Researcher: A loop glutamate stands out in this site on the molybdopterin synthase sulfur carrier subunit from candidate division NC10. The binder is a nanobody, numbered sequentially rather than by an antibody scheme.

Target: MGSLVRVRLFAPFDRLCGRRDVVAEFSGTPRLADVLLRLVEQHPALGGYILKRTGHGPVDFENYFLACVGETIVLPEDMIPDGTEVKLFVPHAGG

Starting binder: QVQLQESGGGLVAAGGSLRLSCAASGNTFGIVAMGWYRQAPGKERELVASIITEHIIKYADSVKGRFTISRDNAKNTVYLAMASLKPEDTAVYYCAAASLSTLLRGRRLFTAMDYWGQGTQVTVSS

Backbone model:
């Protein structure tokens, strides 16, 4: 069966999408990278904030935002099990 | 190098309030977490509150509902509003900060801190 992943969106992503969360469905267990690409597909306004331009390489992700499950930071290569809530946010930076 | 400077400590009666401030200066690029720890005489240093964003905050159970952490990113300053103070809150309060690289290395939102202030004494009299 498929997997459901809920993504909680914090500033600026909630404003960009006009909602506080998005649910995405997958045929298997996605990696975070798969979740992020689906978000951009559903909400193209996120693309400029989430995706790096590589020119010639595979799609890459910006590194100034964070994703977490509970208190654990998750990275694009990490598997995201069915029923997981992922929080997506930009941490405050000094200077 | 990041320097953290606490202020606002002092002597207050039980049930009273204090507001601590901590300003970060120096090379603050990359600082993403700030927070407050405290150490009472004869005890281990413990987390009081830590903030990454206005929505990503952790409090020690002993202070929930009484203390509020907040942050002004334009000023690189974190605040701790302390209300309903008890004698058990008496301690040296330390400001602390962590870089993004430290959070990523630990894979945790609320983990070890990189920088520490010198501390400010809070004394709550009965």
């Amino acid at each position: 069966m498929g997997s459901l992943v809920r993504v909680r969106l914090f500033a600026p992503f909630d404003r960009l999408c006009g909602r506080r969360d998005v649910v995405a469905e997958f045929s298997g267990t996605p990696r975070l990278a798969d979740v992020l690409l689906r978000l951009v597909e559903q909400h193209p306004a996120l693309g400029g904030y989430i995706l790096k331009r590589t020119g010639h390489g595979p799609v890459d992700f910006e590194n100034y935002f964070l994703a977490c499950v509970g208190e654990t930071i998750v990275l694009p290569e990490d598997m995201i099990p069915d029923g997981t809530e992922v929080k997506l946010f930009v941490p405050h930076a000094g200077g | 190098q990041v320097q953290l400077q606490e202020s606002g400590g002092g002597l207050v009666a039980a049930g009273g309030s204090l507001r601590l401030s901590c300003a970060a200066s120096g090379n603050t690029f990359g600082i993403v977490a700030m927070g407050w720890y405290r150490q009472a005489p004869g005890k281990e240093r413990e987390l009081v509150a830590s903030i990454i964003t206005e929505h990503i905050i952790k409090y020690a159970d002993s202070v929930k509902g009484r203390f509020t952490i907040s942050r002004d990113n334009a000023k690189n300053t974190v605040y701790l509003a302390m209300a309903s103070l008890k004698p058990e809150d008496t301690a040296v309060y330390y400001c602390a900060a962590a870089s993004l690289s430290t959070l990523l290395r630990g894979r945790r939102l609320f983990t070890a801190m990189d920088y520490w202030g010198q501390g400010t004494q809070v004394t709550v009299s009965s």

Modeller: Every structure and outcome here is computed, with no binding measured. Each design makes substitutions in the template, the best binder so far.

Researcher: Binder K58 and F110 touch that glutamate, target E71, while R107 salt-bridges target D78. Claim: K58->Y + R107->Y + F110->Y binds better. Agree or disagree?

Modeller: Disagree; it is predicted to bind far worse. No reliable pose emerges, perhaps because two salt bridges disappear.

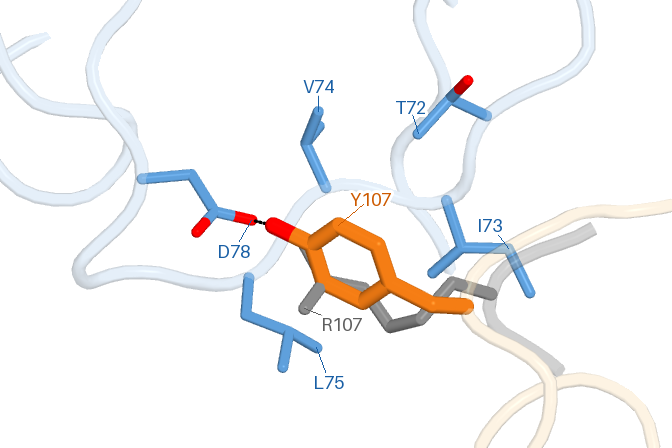
R107->Y near target I73, L75 and D78, with the old side chain gray, the new orange and target residues blue. In every panel, a dashed line is a polar contact in that particular model; the text counts only contacts that most of the models share.

Researcher: Classify R107->Y + L109->I. Binder L109 lies against target C68, E71, I73 and F89.

Modeller: Strongly affinity-reducing, as modelled, with the placement uncertain. Lost charge or isoleucine's branching near the backbone could be responsible.

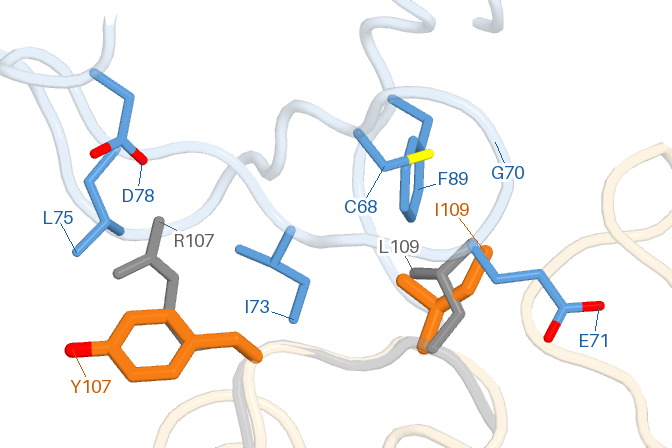
R107->Y + L109->I beside target E71, I73, D78 and F89.

Researcher: Does F29->S + H55->D + I56->M weaken the interaction? In CDR2, H55 touches target F10, and I56 both F10 and F89; binder F29 has no steady partner.

Modeller: No, the predicted interaction tightens, and this becomes the template. The contacts persist, and M56 also reaches target K87. Methionine's flexibility may help, but no substitution is isolated.

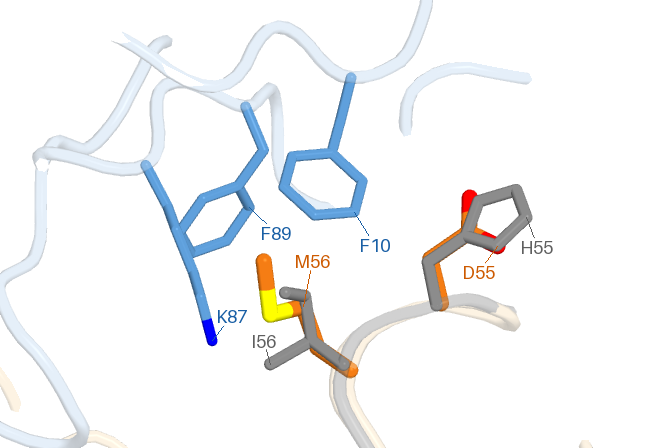
H55->D + I56->M near target F10, K87 and F89.

Researcher: What is your estimate for K58->R + L109->N? Both old residues contact target E71.

Modeller: It weakens binding greatly, by this estimate. The pose is unresolved, though polar asparagine probably suits leucine's greasy patch poorly.

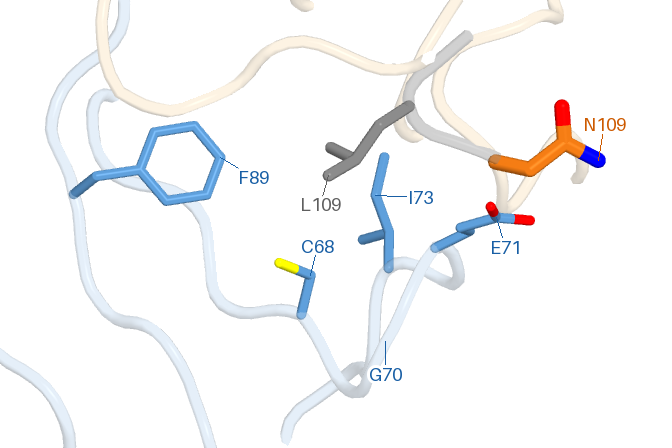
L109->N among target C68, E71, I73 and F89.

Researcher: L100, in CDR3, rests on target L66. Claim: K58->R + L100->M beats the template.

Modeller: Disagree; predicted binding is about equal, so the template stays. R58 keeps the bridge to target E71, binder R108 loses its own, and M100 adds target P91. Arginine's tolerance here implicates L109->N in the previous design.

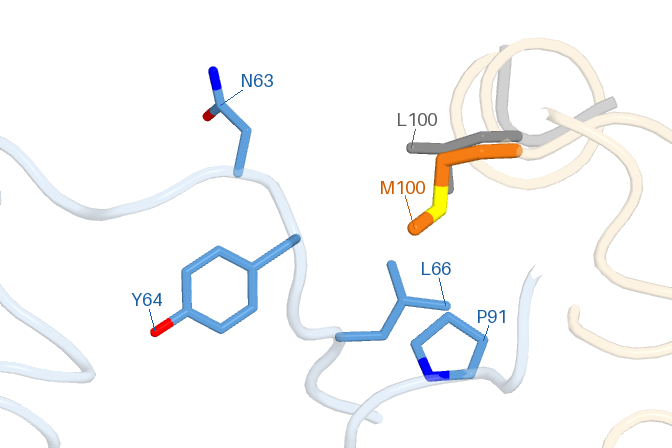
L100->M near target L66 and P91.

Researcher: Classify A98->G + G106->L, at CDR3 positions without steady target contacts.

Modeller: Affinity-enhancing in the prediction, and carried forward. Neither new residue engages the target. Binder I52 gains target F89, while V32, M56 and R108 lose links to target H92, K87 and E71 respectively. These contacts don't explain the gain.

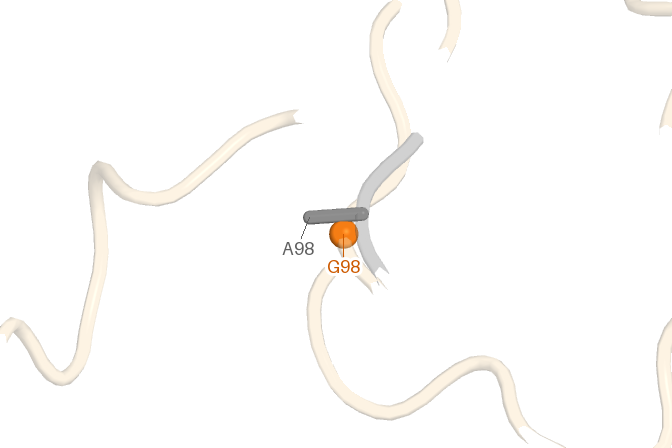
A98->G, with no target residue close enough to draw.

Researcher: Does L103->V + F110->L weaken the interaction? Binder L103 grazes target I73, and F110 leans on target E71.

Modeller: Yes, the modelled interaction weakens sharply. V103 settles against I73, but L110 leaves E71, and binder N73 loses target H92. Removing the aromatic ring may outweigh the new packing.

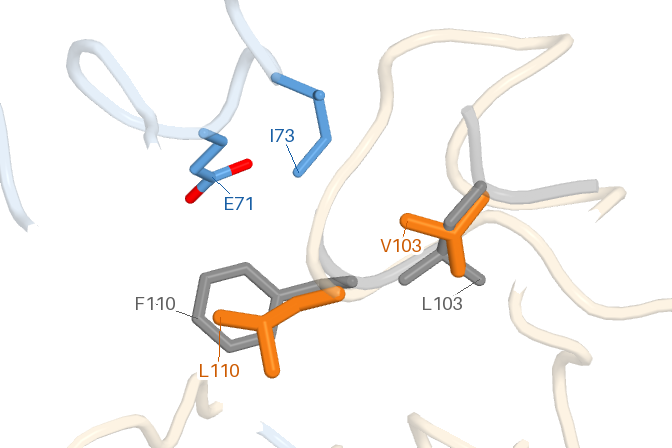
L103->V + F110->L beside target E71 and I73.

Researcher: Would I31->V + L100->I strengthen, weaken or preserve binding? Binder I31 brushes target H92, and L100 meets target L66.

Modeller: Preserve it, by this estimate; the template is unchanged. V31 skims target A93, and I100 target N63 and L66, suggesting some latitude among aliphatic side chains.

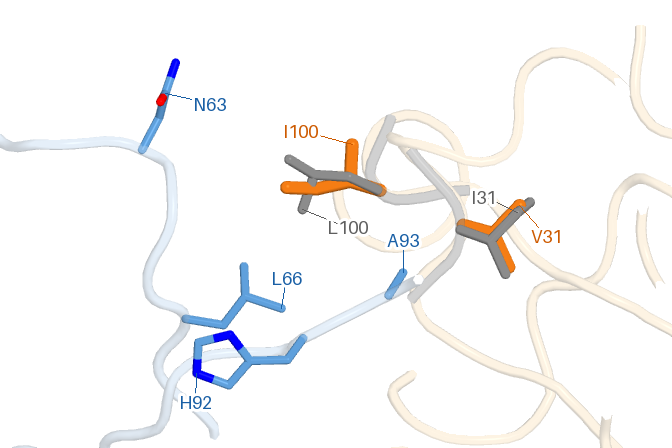
I31->V + L100->I near target N63, L66, H92 and A93.

Researcher: Neither A112 nor M113 in CDR3 consistently touches the target. Claim: A112->S + M113->F is a better binder.

Modeller: Agree, it is predicted to bind better and becomes the template. Both positions still lack steady contacts. Framework N76 gains a hydrogen bond to the target's G95 backbone, while binder I52 loses target F89. An indirect effect on loop shape is possible.

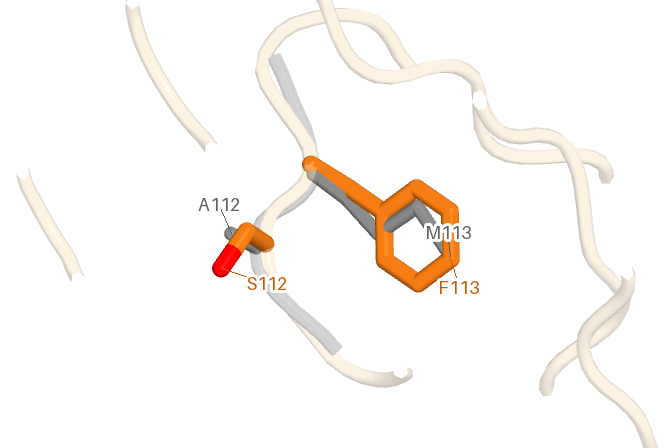
A112->S + M113->F, with no target residue within drawing distance.

Researcher: Classify I52->V + L109->F. Binder I52 sits against target P91, and L109 against target E71 and F89.

Modeller: Affinity-reducing, by a large computed margin. F109 keeps the backbone hydrogen bond to E71 and adds target I73, but V52 loses P91 and only grazes F89 and H92. Valine may be too short, or phenylalanine too bulky.

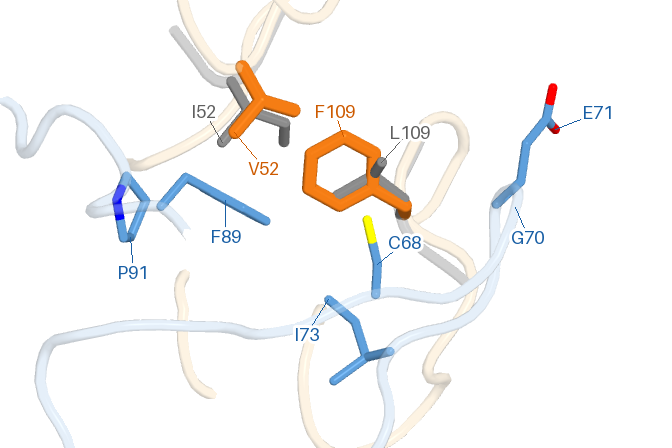
I52->V + L109->F near target E71, I73, F89 and P91.

Researcher: Does G30->N + A33->L weaken the interaction? Neither original CDR1 residue has a lasting target contact.

Modeller: No, predicted binding is essentially unaffected, and the template stands. N30 brushes target H92, while binder T53 and N73 lose links to it and I31 loses its bond to target G94. That edge seems adaptable.

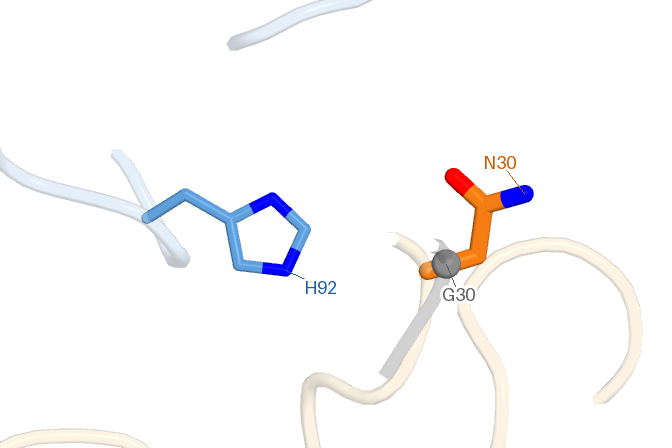
G30->N beside target H92.

Researcher: Your estimate for S29->P + D55->E? Binder S29 skims the target's tail, A93 to G95, and D55 touches target F10.

Modeller: Binding is expected to be preserved, so neither is adopted. P29 still skims the tail and E55 retains F10, though binder T53 loses target H92. The acid's length apparently matters little.

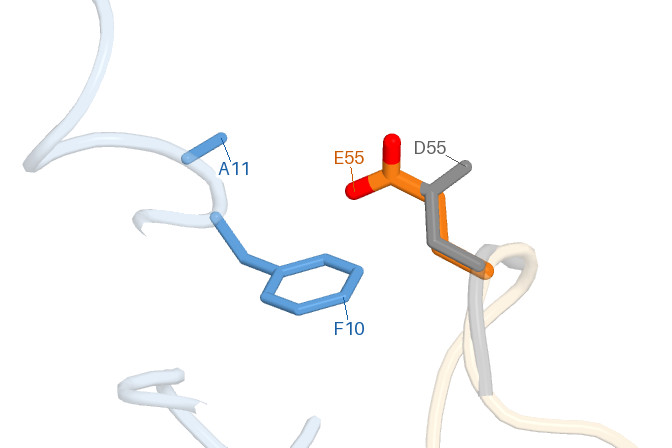
D55->E near target F10 and A11.

Researcher: Binder L104 lightly touches target L66, I73 and L75; R107 lies along the latter two and bridges to D78. Claim: L104->E + R107->W binds better.

Modeller: Disagree; predicted binding is far worse, with no dependable pose. An acid beside hydrophobic residues and a missing salt bridge are both plausible causes.

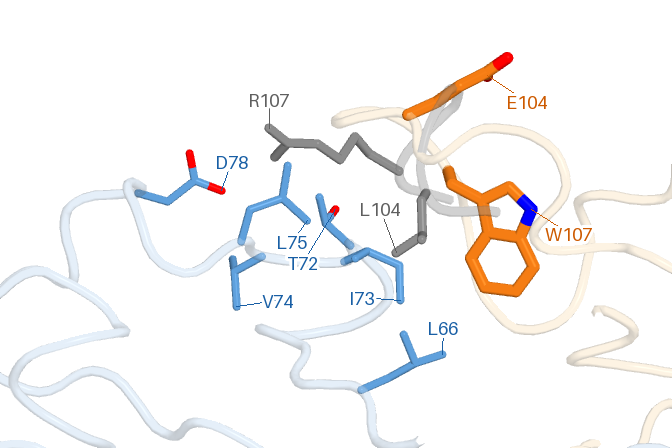
L104->E + R107->W near target L66, I73, L75 and D78.

Researcher: Classify T53->D + L100->I + L109->S. The old residues touch target H92, L66, and E71 with F89, respectively.

Modeller: Heavily affinity-reducing, as computed, and the binder finds no clear position. L100->I is tolerated in an earlier design, so suspicion falls on small, polar S109 or charged D53.

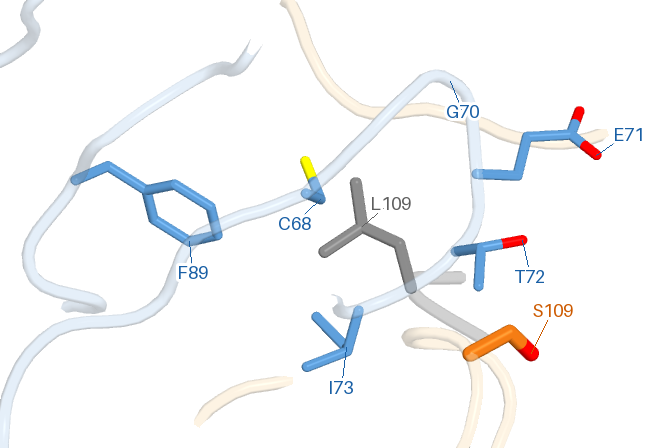
L109->S among target C68, E71, I73 and F89.

Researcher: Does I52->Y + L100->Y weaken the interaction? These positions currently meet target P91 and L66, respectively.

Modeller: Yes, severely, in the prediction. Y52 shifts to target F89, Y100 spans target N63, L66 and P91, and binder L103 gains packing. The added contacts don't explain the loss; the large rings may distort the fit.

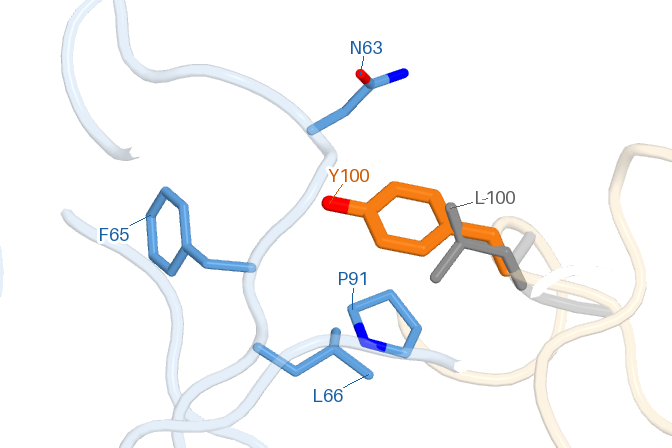
L100->Y near target N63, L66 and P91.

Researcher: What would T53->N + D55->N + F110->H do? The original side chains contact target H92, F10 and E71, in that order.

Modeller: Weaken binding, by this estimate. N53 hydrogen-bonds to the target's V90 backbone and the others keep their partners, but binder I31 and N76 lose their bonds to the target's tail. That loosening, or histidine's more polar ring, may contribute.

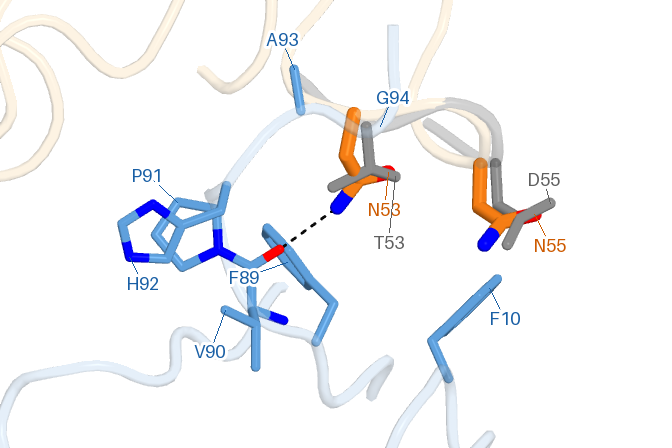
T53->N + D55->N near target F10, V90 and H92.

Researcher: Binder T53, L100 and R107 engage target H92, L66 and D78, respectively. Claim: T53->S + L100->V + R107->H improves on the template.

Modeller: Disagree; modelled binding is far worse. S53 has no steady contact, V100 moves to target E62, and binder I52 loses target P91. H107 holds the target's I73 backbone but loses the D78 bridge, again suggesting that charge matters, though the causes are entangled.

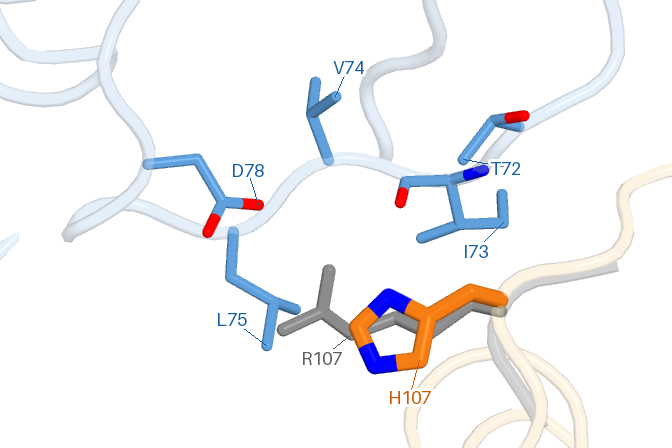
R107->H beside target I73, L75 and D78.

Researcher: Which design is best overall?

Modeller: The one carrying F29->S + H55->D + I56->M + A98->G + G106->L + A112->S + M113->F. It is predicted to bind far better than the start, with a confidently modelled interface.

Final binder: QVQLQESGGGLVAAGGSLRLSCAASGNTSGIVAMGWYRQAPGKERELVASIITEDMIKYADSVKGRFTISRDNAKNTVYLAMASLKPEDTAVYYCAAGSLSTLLRLRRLFTSFDYWGQGTQVTVSS

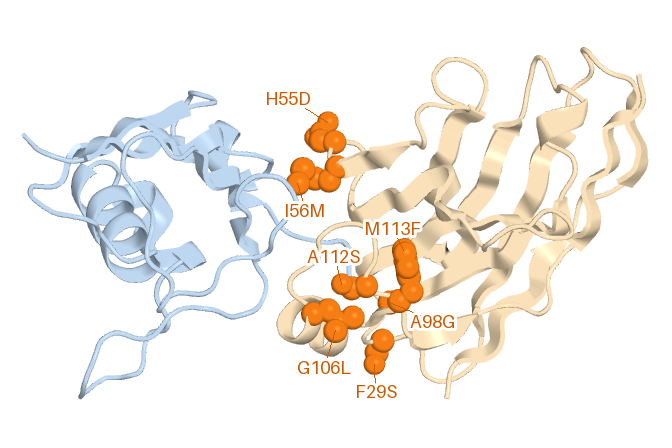
The final complex, with the target pale blue, the binder pale orange and side chains that differ from the start as orange spheres.

Researcher: What does this target want from a binder?

Modeller: The predictions favor a CDR3 that pairs its backbone with target E71 and I73. It carries arginine at 107 to reach target D78, leucine at 109 against target F89, and phenylalanine at 110 against E71. In CDR2, they favor a positive charge at 58 for E71, isoleucine at 52 on target P91, and methionine at 56, alongside an acid at 55, on target F10. Leucine, isoleucine or methionine at binder 100 suits target L66.

They disfavor designs that replace binder I52, R107, L109 or F110, sometimes even conservatively, although those substitutions always come with others. The predicted gains come from leaving that core intact while changing residues around it, including CDR3 positions with no steady target contact.